Researcher: The target is an acyl carrier protein from Burkholderiaceae: MAITTEDVVDVFRRVFRQEIDISLDIPILDSGLKLESLRMMRALIEIQDLLGYELELENAFELFSLSINEFVEKLNTNNPVKTA
The starting nanobody, numbered sequentially along its chain, is: QVQLVESGGGLVQAGGSLRLSCAASGFIPGSTLVWWYRQAPGKEREWVAAINLRRGLTWYADSVKGRFTISRDNAKNTVYLQMNSLKPEDTAVYYCNVIVFRGNRPVEEYWGQGTQVTVSA

This is the structural model for those sequences.
Amino acid sequence: MAITTEDVVDVFRRVFRQEIDISLDIPILDSGLKLESLRMMRALIEIQDLLGYELELENAFELFSLSINEFVEKLNTNNPVKTA
Amino acid sequence: QVQLVESGGGLVQAGGSLRLSCAASGFIPGSTLVWWYRQAPGKEREWVAAINLRRGLTWYADSVKGRFTISRDNAKNTVYLQMNSLKPEDTAVYYCNVIVFRGNRPVEEYWGQGTQVTVSA
Repeated sequence: MAITTEDVVDVFRRVFRQEIDISLDIPILDSGLKLESLRMMRALIEIQDLLGYELELENAFELFSLSINEFVEKLNTNNPVKTA
Repeated sequence: QVQLVESGGGLVQAGGSLRLSCAASGFIPGSTLVWWYRQAPGKEREWVAAINLRRGLTWYADSVKGRFTISRDNAKNTVYLQMNSLKPEDTAVYYCNVIVFRGNRPVEEYWGQGTQVTVSA
């Protein structure tokens, strides 16, 4: 399934337990989120459930080095249903 | 049976440097992500730097970019944090953290006991 930037922001706010305004155009690593390792894994697991395919969780830092806009674009583009 | 031990902390003047080490006591198969965190008194723990051991890629928090460098020595099973241009704001206990994966699942997490870094004005 395609995800939206709103889907991602909602997951991040709930999983990281922060009600901050998250910029869509700066890297997630620089966003003010308190990036604890297991919360990053849980966030990605929730997002892969929305997408309907598995993310490579050891790539968490590569994914979080993207902005939210780039993250959403990359994950929707990489959806194996879309490419099949 | 695996323990992470941080070392290299101490007291240093502002503008100085320290090199922290995170050594594992045994082989940790499947370990690909190593983090450095720090926690100042009365503050929440914050990430500082990370390295993907398989790919050698590194990441840094904005507050330390250009001053800190994370690296590894695979032969010694050790990850380092080189801290330059230290500021009083860098005063904290520094911890290393390892996540172990089995397949695409995070199955274990290890933390060291921490090493104190104190930067005097």

Modeller: All structures and binding outcomes here are computed predictions, not assay results.

Researcher: What do F101Y and N104K, both in the nanobody's CDR3, do?

Modeller: They give a large predicted loss. Originally, F101 rests against target M41, L57 and E58, while N104 hydrogen-bonds to the backbone of target L55 and L57. Lysine may be unable to replace those bonds, but the variant has no reliable pose, so neither change can be singled out.

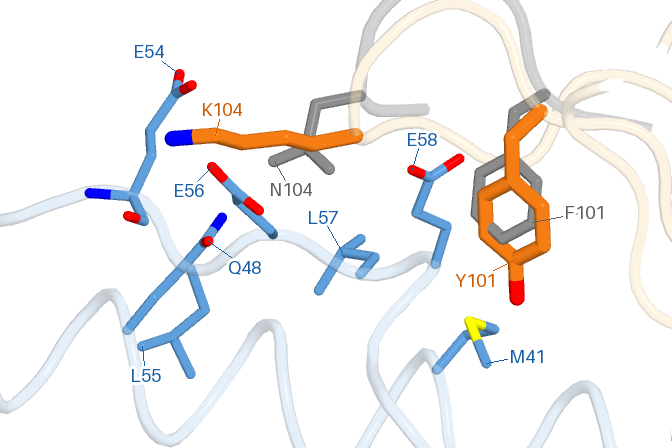
F101Y and N104K are laid onto the earlier pose near target M41, L55 and L57, with old side chains gray, new ones orange and target residues blue. Throughout, dashed lines are the polar contacts of just the one model drawn; only those that persist from model to model count as bonds in the text.

Researcher: And L33K with W35F, in CDR1?

Modeller: Predicted affinity falls sharply. L33 lies against target E58, and W35 spans target L35, E36, S37, M40 and F61. A smaller ring probably covers that patch less well, though no dependable pose emerges to confirm it.

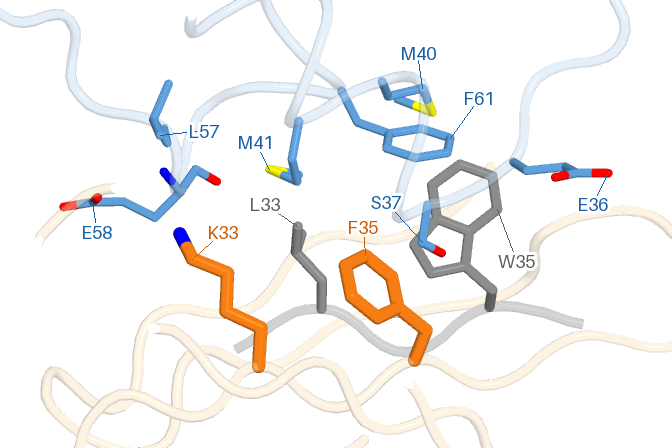
L33K and W35F are shown with target S37, M40, E58 and F61.

Researcher: How about L33F with L57M, a CDR2 change?

Modeller: That is a poorer predicted binder. F33 keeps the contact with target E58 and adds M41, while methionine meets target E62 just as leucine does. The contacts don't explain the loss.

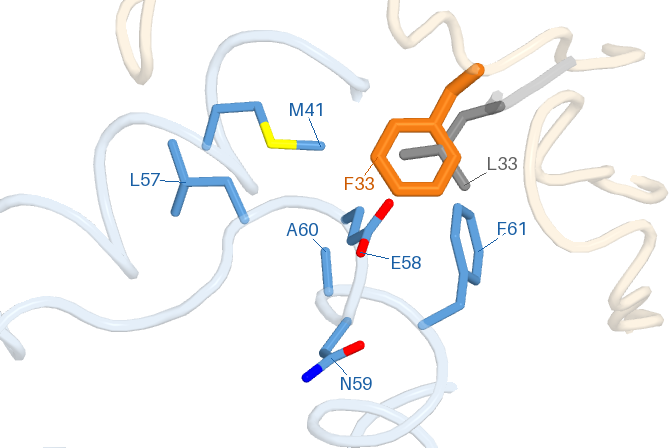
L33F is shown with target M41, E58 and F61.

Researcher: What about L33E with I99R in CDR3?

Modeller: The variant is predicted to bind far worse, and its placement is uncertain. Glutamate would put a negative charge beside target E58, and arginine is much longer than the isoleucine that fits against target S37. Either could be responsible.

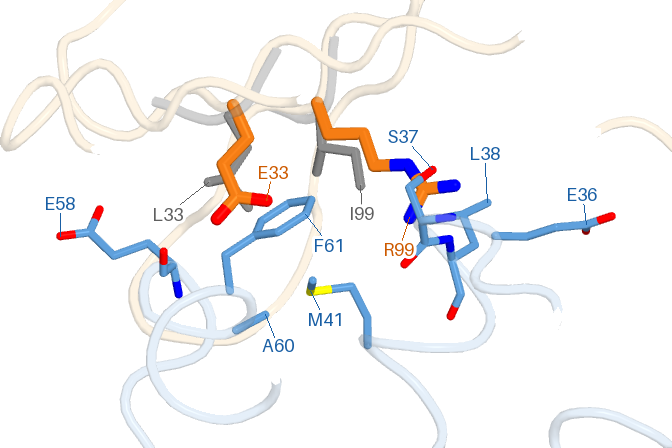
L33E and I99R are laid onto the earlier pose near target S37, M41 and E58.

Researcher: And N104W alone?

Modeller: Predicted binding is greatly reduced, with no trustworthy pose. Asparagine's small amide can both donate and accept hydrogen bonds, and a bulky indole is unlikely to reproduce its fit against the backbone of target L55 and L57.

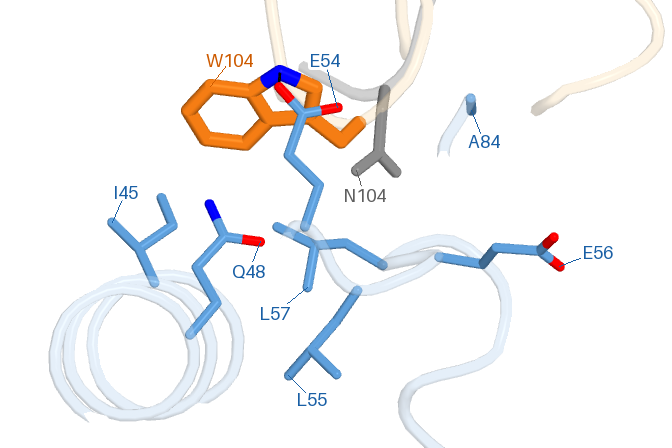
N104W is shown with target E54, L55, E56 and L57.

Researcher: What happens with S31R in CDR1 and L57E?

Modeller: Predicted affinity rises. S31 has no lasting contact, whereas R31 forms salt bridges with target E56 and E58. The nanobody's new E57 sits near the like charge of target E62, so I infer that arginine drives the gain, though the trial doesn't separate them. Both enter the parent sequence, the best design so far.

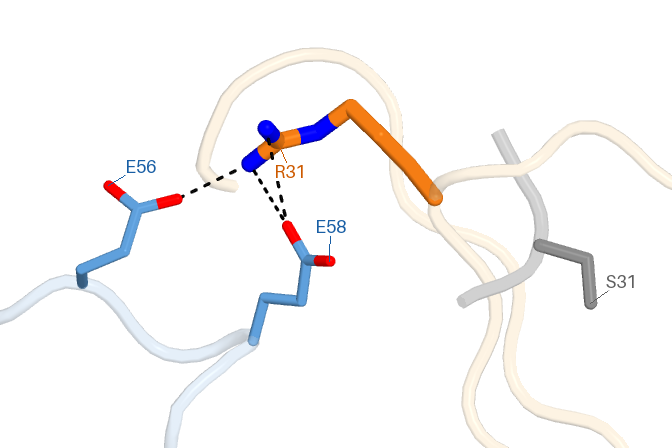
S31R is shown with target E56 and E58.

Researcher: From that parent, what do L33I and F101I do?

Modeller: They bring a predicted loss. I33 still meets target E58 and adds F61, while I101 keeps target L57 and E58 but gives up M41. The nanobody's N104 also loses its bond to the target L55 backbone. This trial alone can't divide the blame.

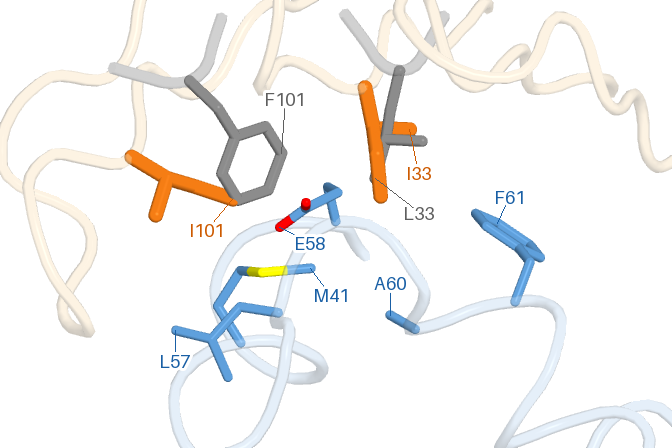
L33I and F101I are shown with target M41, L57, E58 and F61.

Researcher: And W59R in CDR2 with E109Y in CDR3?

Modeller: The pair is predicted to bind worse. W59 covers target L29, F61 and E62, but arginine retains only F61. Y109 touches target L38 and M41 while forfeiting glutamate's hydrogen bond to target S37. Both the lost aromatic surface and the lost bond may matter.

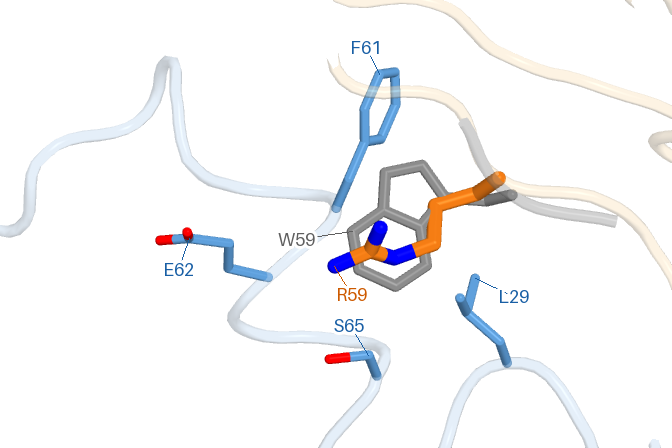
W59R is shown with target L29, F61, E62 and S65.

Researcher: How does N104W fare in this parent?

Modeller: Predicted affinity falls. Tryptophan lies against target E54 and E56, without asparagine's hydrogen bonds to the backbone of target L55 and L57. The larger side chain apparently fails to compensate.

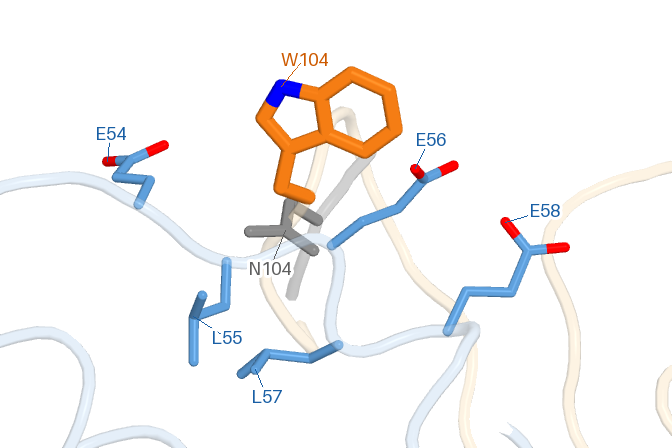
N104W is shown with target residues E54 through E58.

Researcher: What about R31Q with L33P?

Modeller: That is a much poorer predicted binder. Neutral glutamine only grazes target E58, and both of R31's salt bridges disappear. P33 still meets E58, but proline restricts the backbone and could distort CDR1. Lost charge pairing is a plausible cause, though not an isolated one.

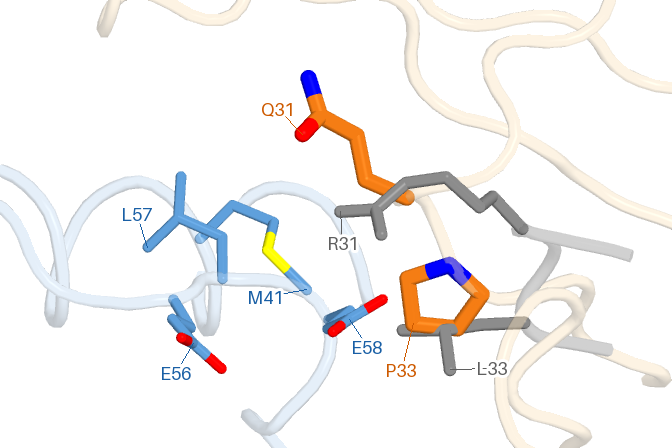
R31Q and L33P are shown with target E56 and E58.

Researcher: And L33I by itself?

Modeller: Predicted binding is reduced. Both side chains contact target E58, while the nanobody's framework Y37 trades a hydrogen bond to the target L35 backbone for one to S37. The contacts offer no clear cause, but this change could account for the earlier loss alongside F101I.

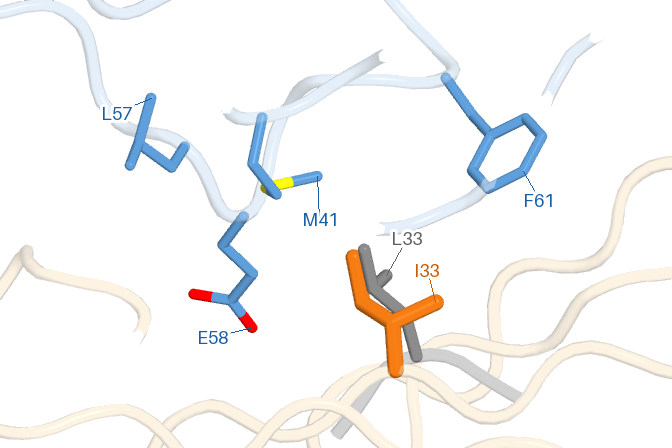
L33I is shown with target M41, E58 and F61.

Researcher: What do F101I and G103T do together in CDR3?

Modeller: They give a predicted gain, and both join the parent sequence. I101 keeps target L57 and E58 while releasing M41, and T103 brushes target E54, where glycine has no steady contact. Elsewhere, the nanobody's R31 settles against target E58 and its N52 gains a hydrogen bond to target N59. The loops may seat better, but neither change can take sole credit.

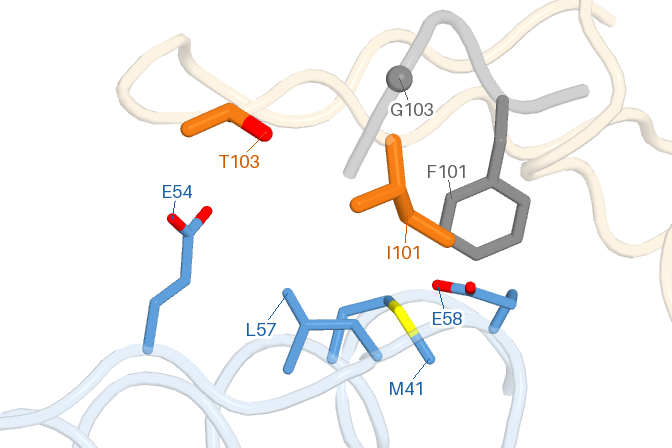
F101I and G103T are shown with target M41, E54, L57 and E58.

Researcher: How about W35L with T103H?

Modeller: Predicted affinity drops steeply, and no credible pose remains. T103 hardly reaches the target, whereas W35 covers target E36, S37, M40 and F61. Shrinking the tryptophan is the likelier cause, consistent with the W35F trial, although both trials carry a second change.

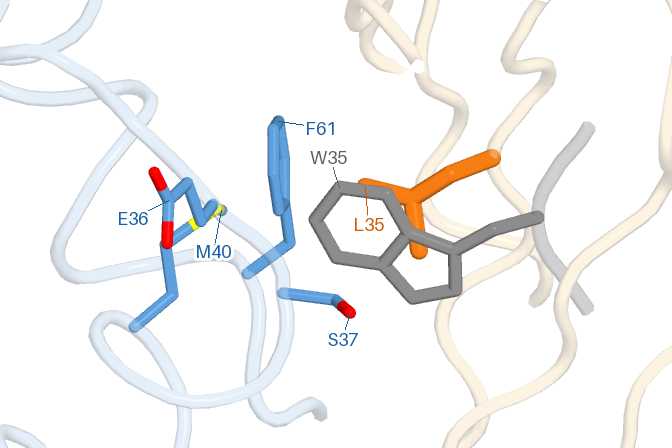
W35L is shown with target E36, S37, M40 and F61.

Researcher: And R54I in CDR2 with I99V?

Modeller: The result is a large predicted loss. Isoleucine touches target E58 but cannot make R54's salt bridges to target E56 and E58. The shorter V99 keeps target M41 and loses S37. I suspect the missing positive charge most, though valine may contribute.

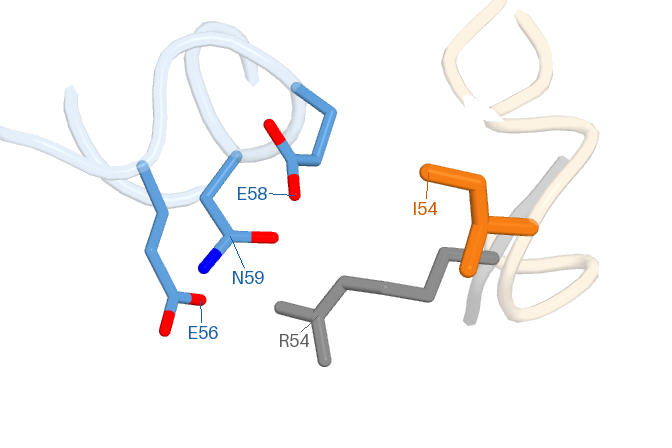
R54I is shown with target E56, E58 and N59.

Researcher: What does E57H do in CDR2?

Modeller: Predicted binding is improved, and H57 is carried into the parent sequence. Histidine stays against target E62 and replaces a pairing of like charges with a hydrogen bond. Relieving repulsion and supplying a donor probably both help.

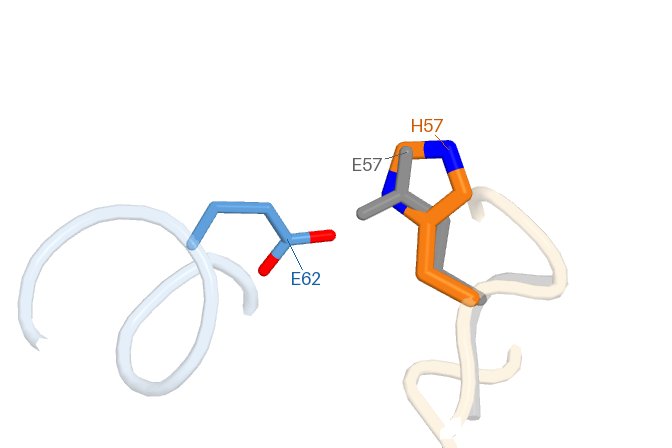
E57H is shown with target E62.

Researcher: And L33I in this parent?

Modeller: It is a poorer predicted binder, despite keeping target E58 and adding F61. Isoleucine branches closer to the backbone than leucine, which may fit less comfortably here, but the contacts don't establish that.

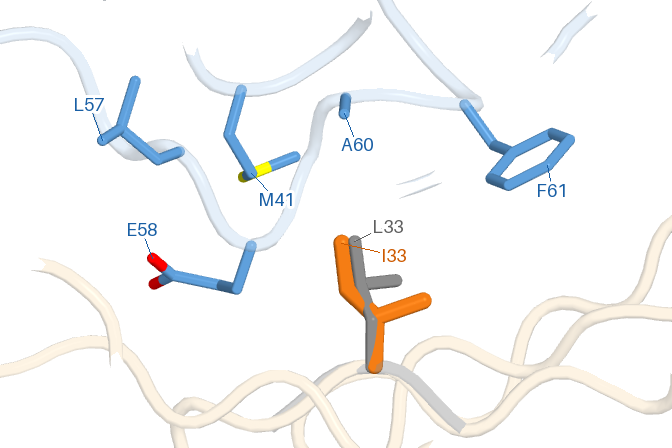
L33I is shown with target E58, A60 and F61.

Researcher: What about H57L with N104W?

Modeller: Together they are predicted to bind far worse. Leucine still touches target E62 but cannot hydrogen-bond to it. The nanobody's N52 also loses its bond to E62, and its E109 the bond to target S37. Position 104 only skims target E54 with either side chain, so backbone bonds cannot explain any cost of tryptophan here.

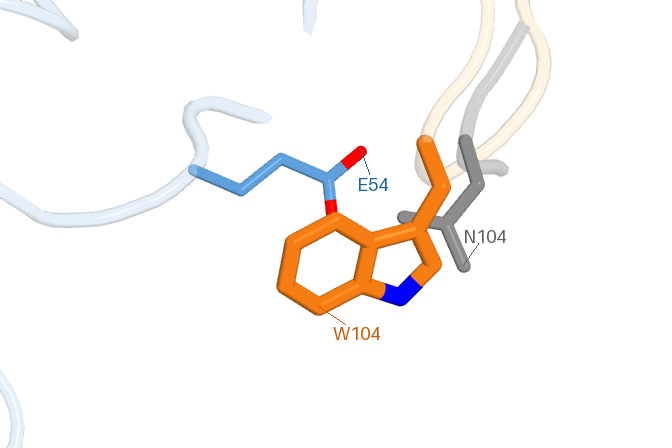
H57L and N104W were tried together, and N104W is shown with target E54.

Researcher: Which design comes out best overall?

Modeller: The one carrying S31R, L57H, F101I and G103T. It is predicted to bind far better than the start, with a confidently modelled interface: QVQLVESGGGLVQAGGSLRLSCAASGFIPGRTLVWWYRQAPGKEREWVAAINLRRGHTWYADSVKGRFTISRDNAKNTVYLQMNSLKPEDTAVYYCNVIVIRTNRPVEEYWGQGTQVTVSA

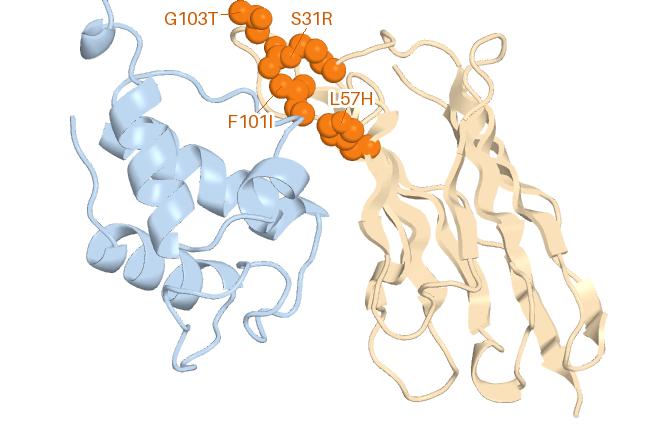
The final complex has the target in pale blue, the nanobody in pale orange and side chains differing from the start as orange spheres.

Researcher: So what does this target want from a binder?

Modeller: The predictions favor positive charges and hydrogen-bond donors facing its acidic stretch. The nanobody's R31, R54 and R55 pair with target E56 or E58, while N52 and H57 bond to target E62.

They also favor broad aromatic side chains around target F61, supplied by W35, W47 and W59. Target S37 takes hydrogen bonds from the nanobody's Y37, N97 and E109, and I99 and I101 provide nonpolar contact with target M41 and L57, respectively. Several of these roles rest on modelled contacts or paired changes alone.

Leucine is preferred at nanobody position 33, where even isoleucine lowers predicted affinity. The predictions argue against tryptophan at 104, an acid facing target E62 and, less directly, shrinking W35 or removing the arginines at 31 and 54.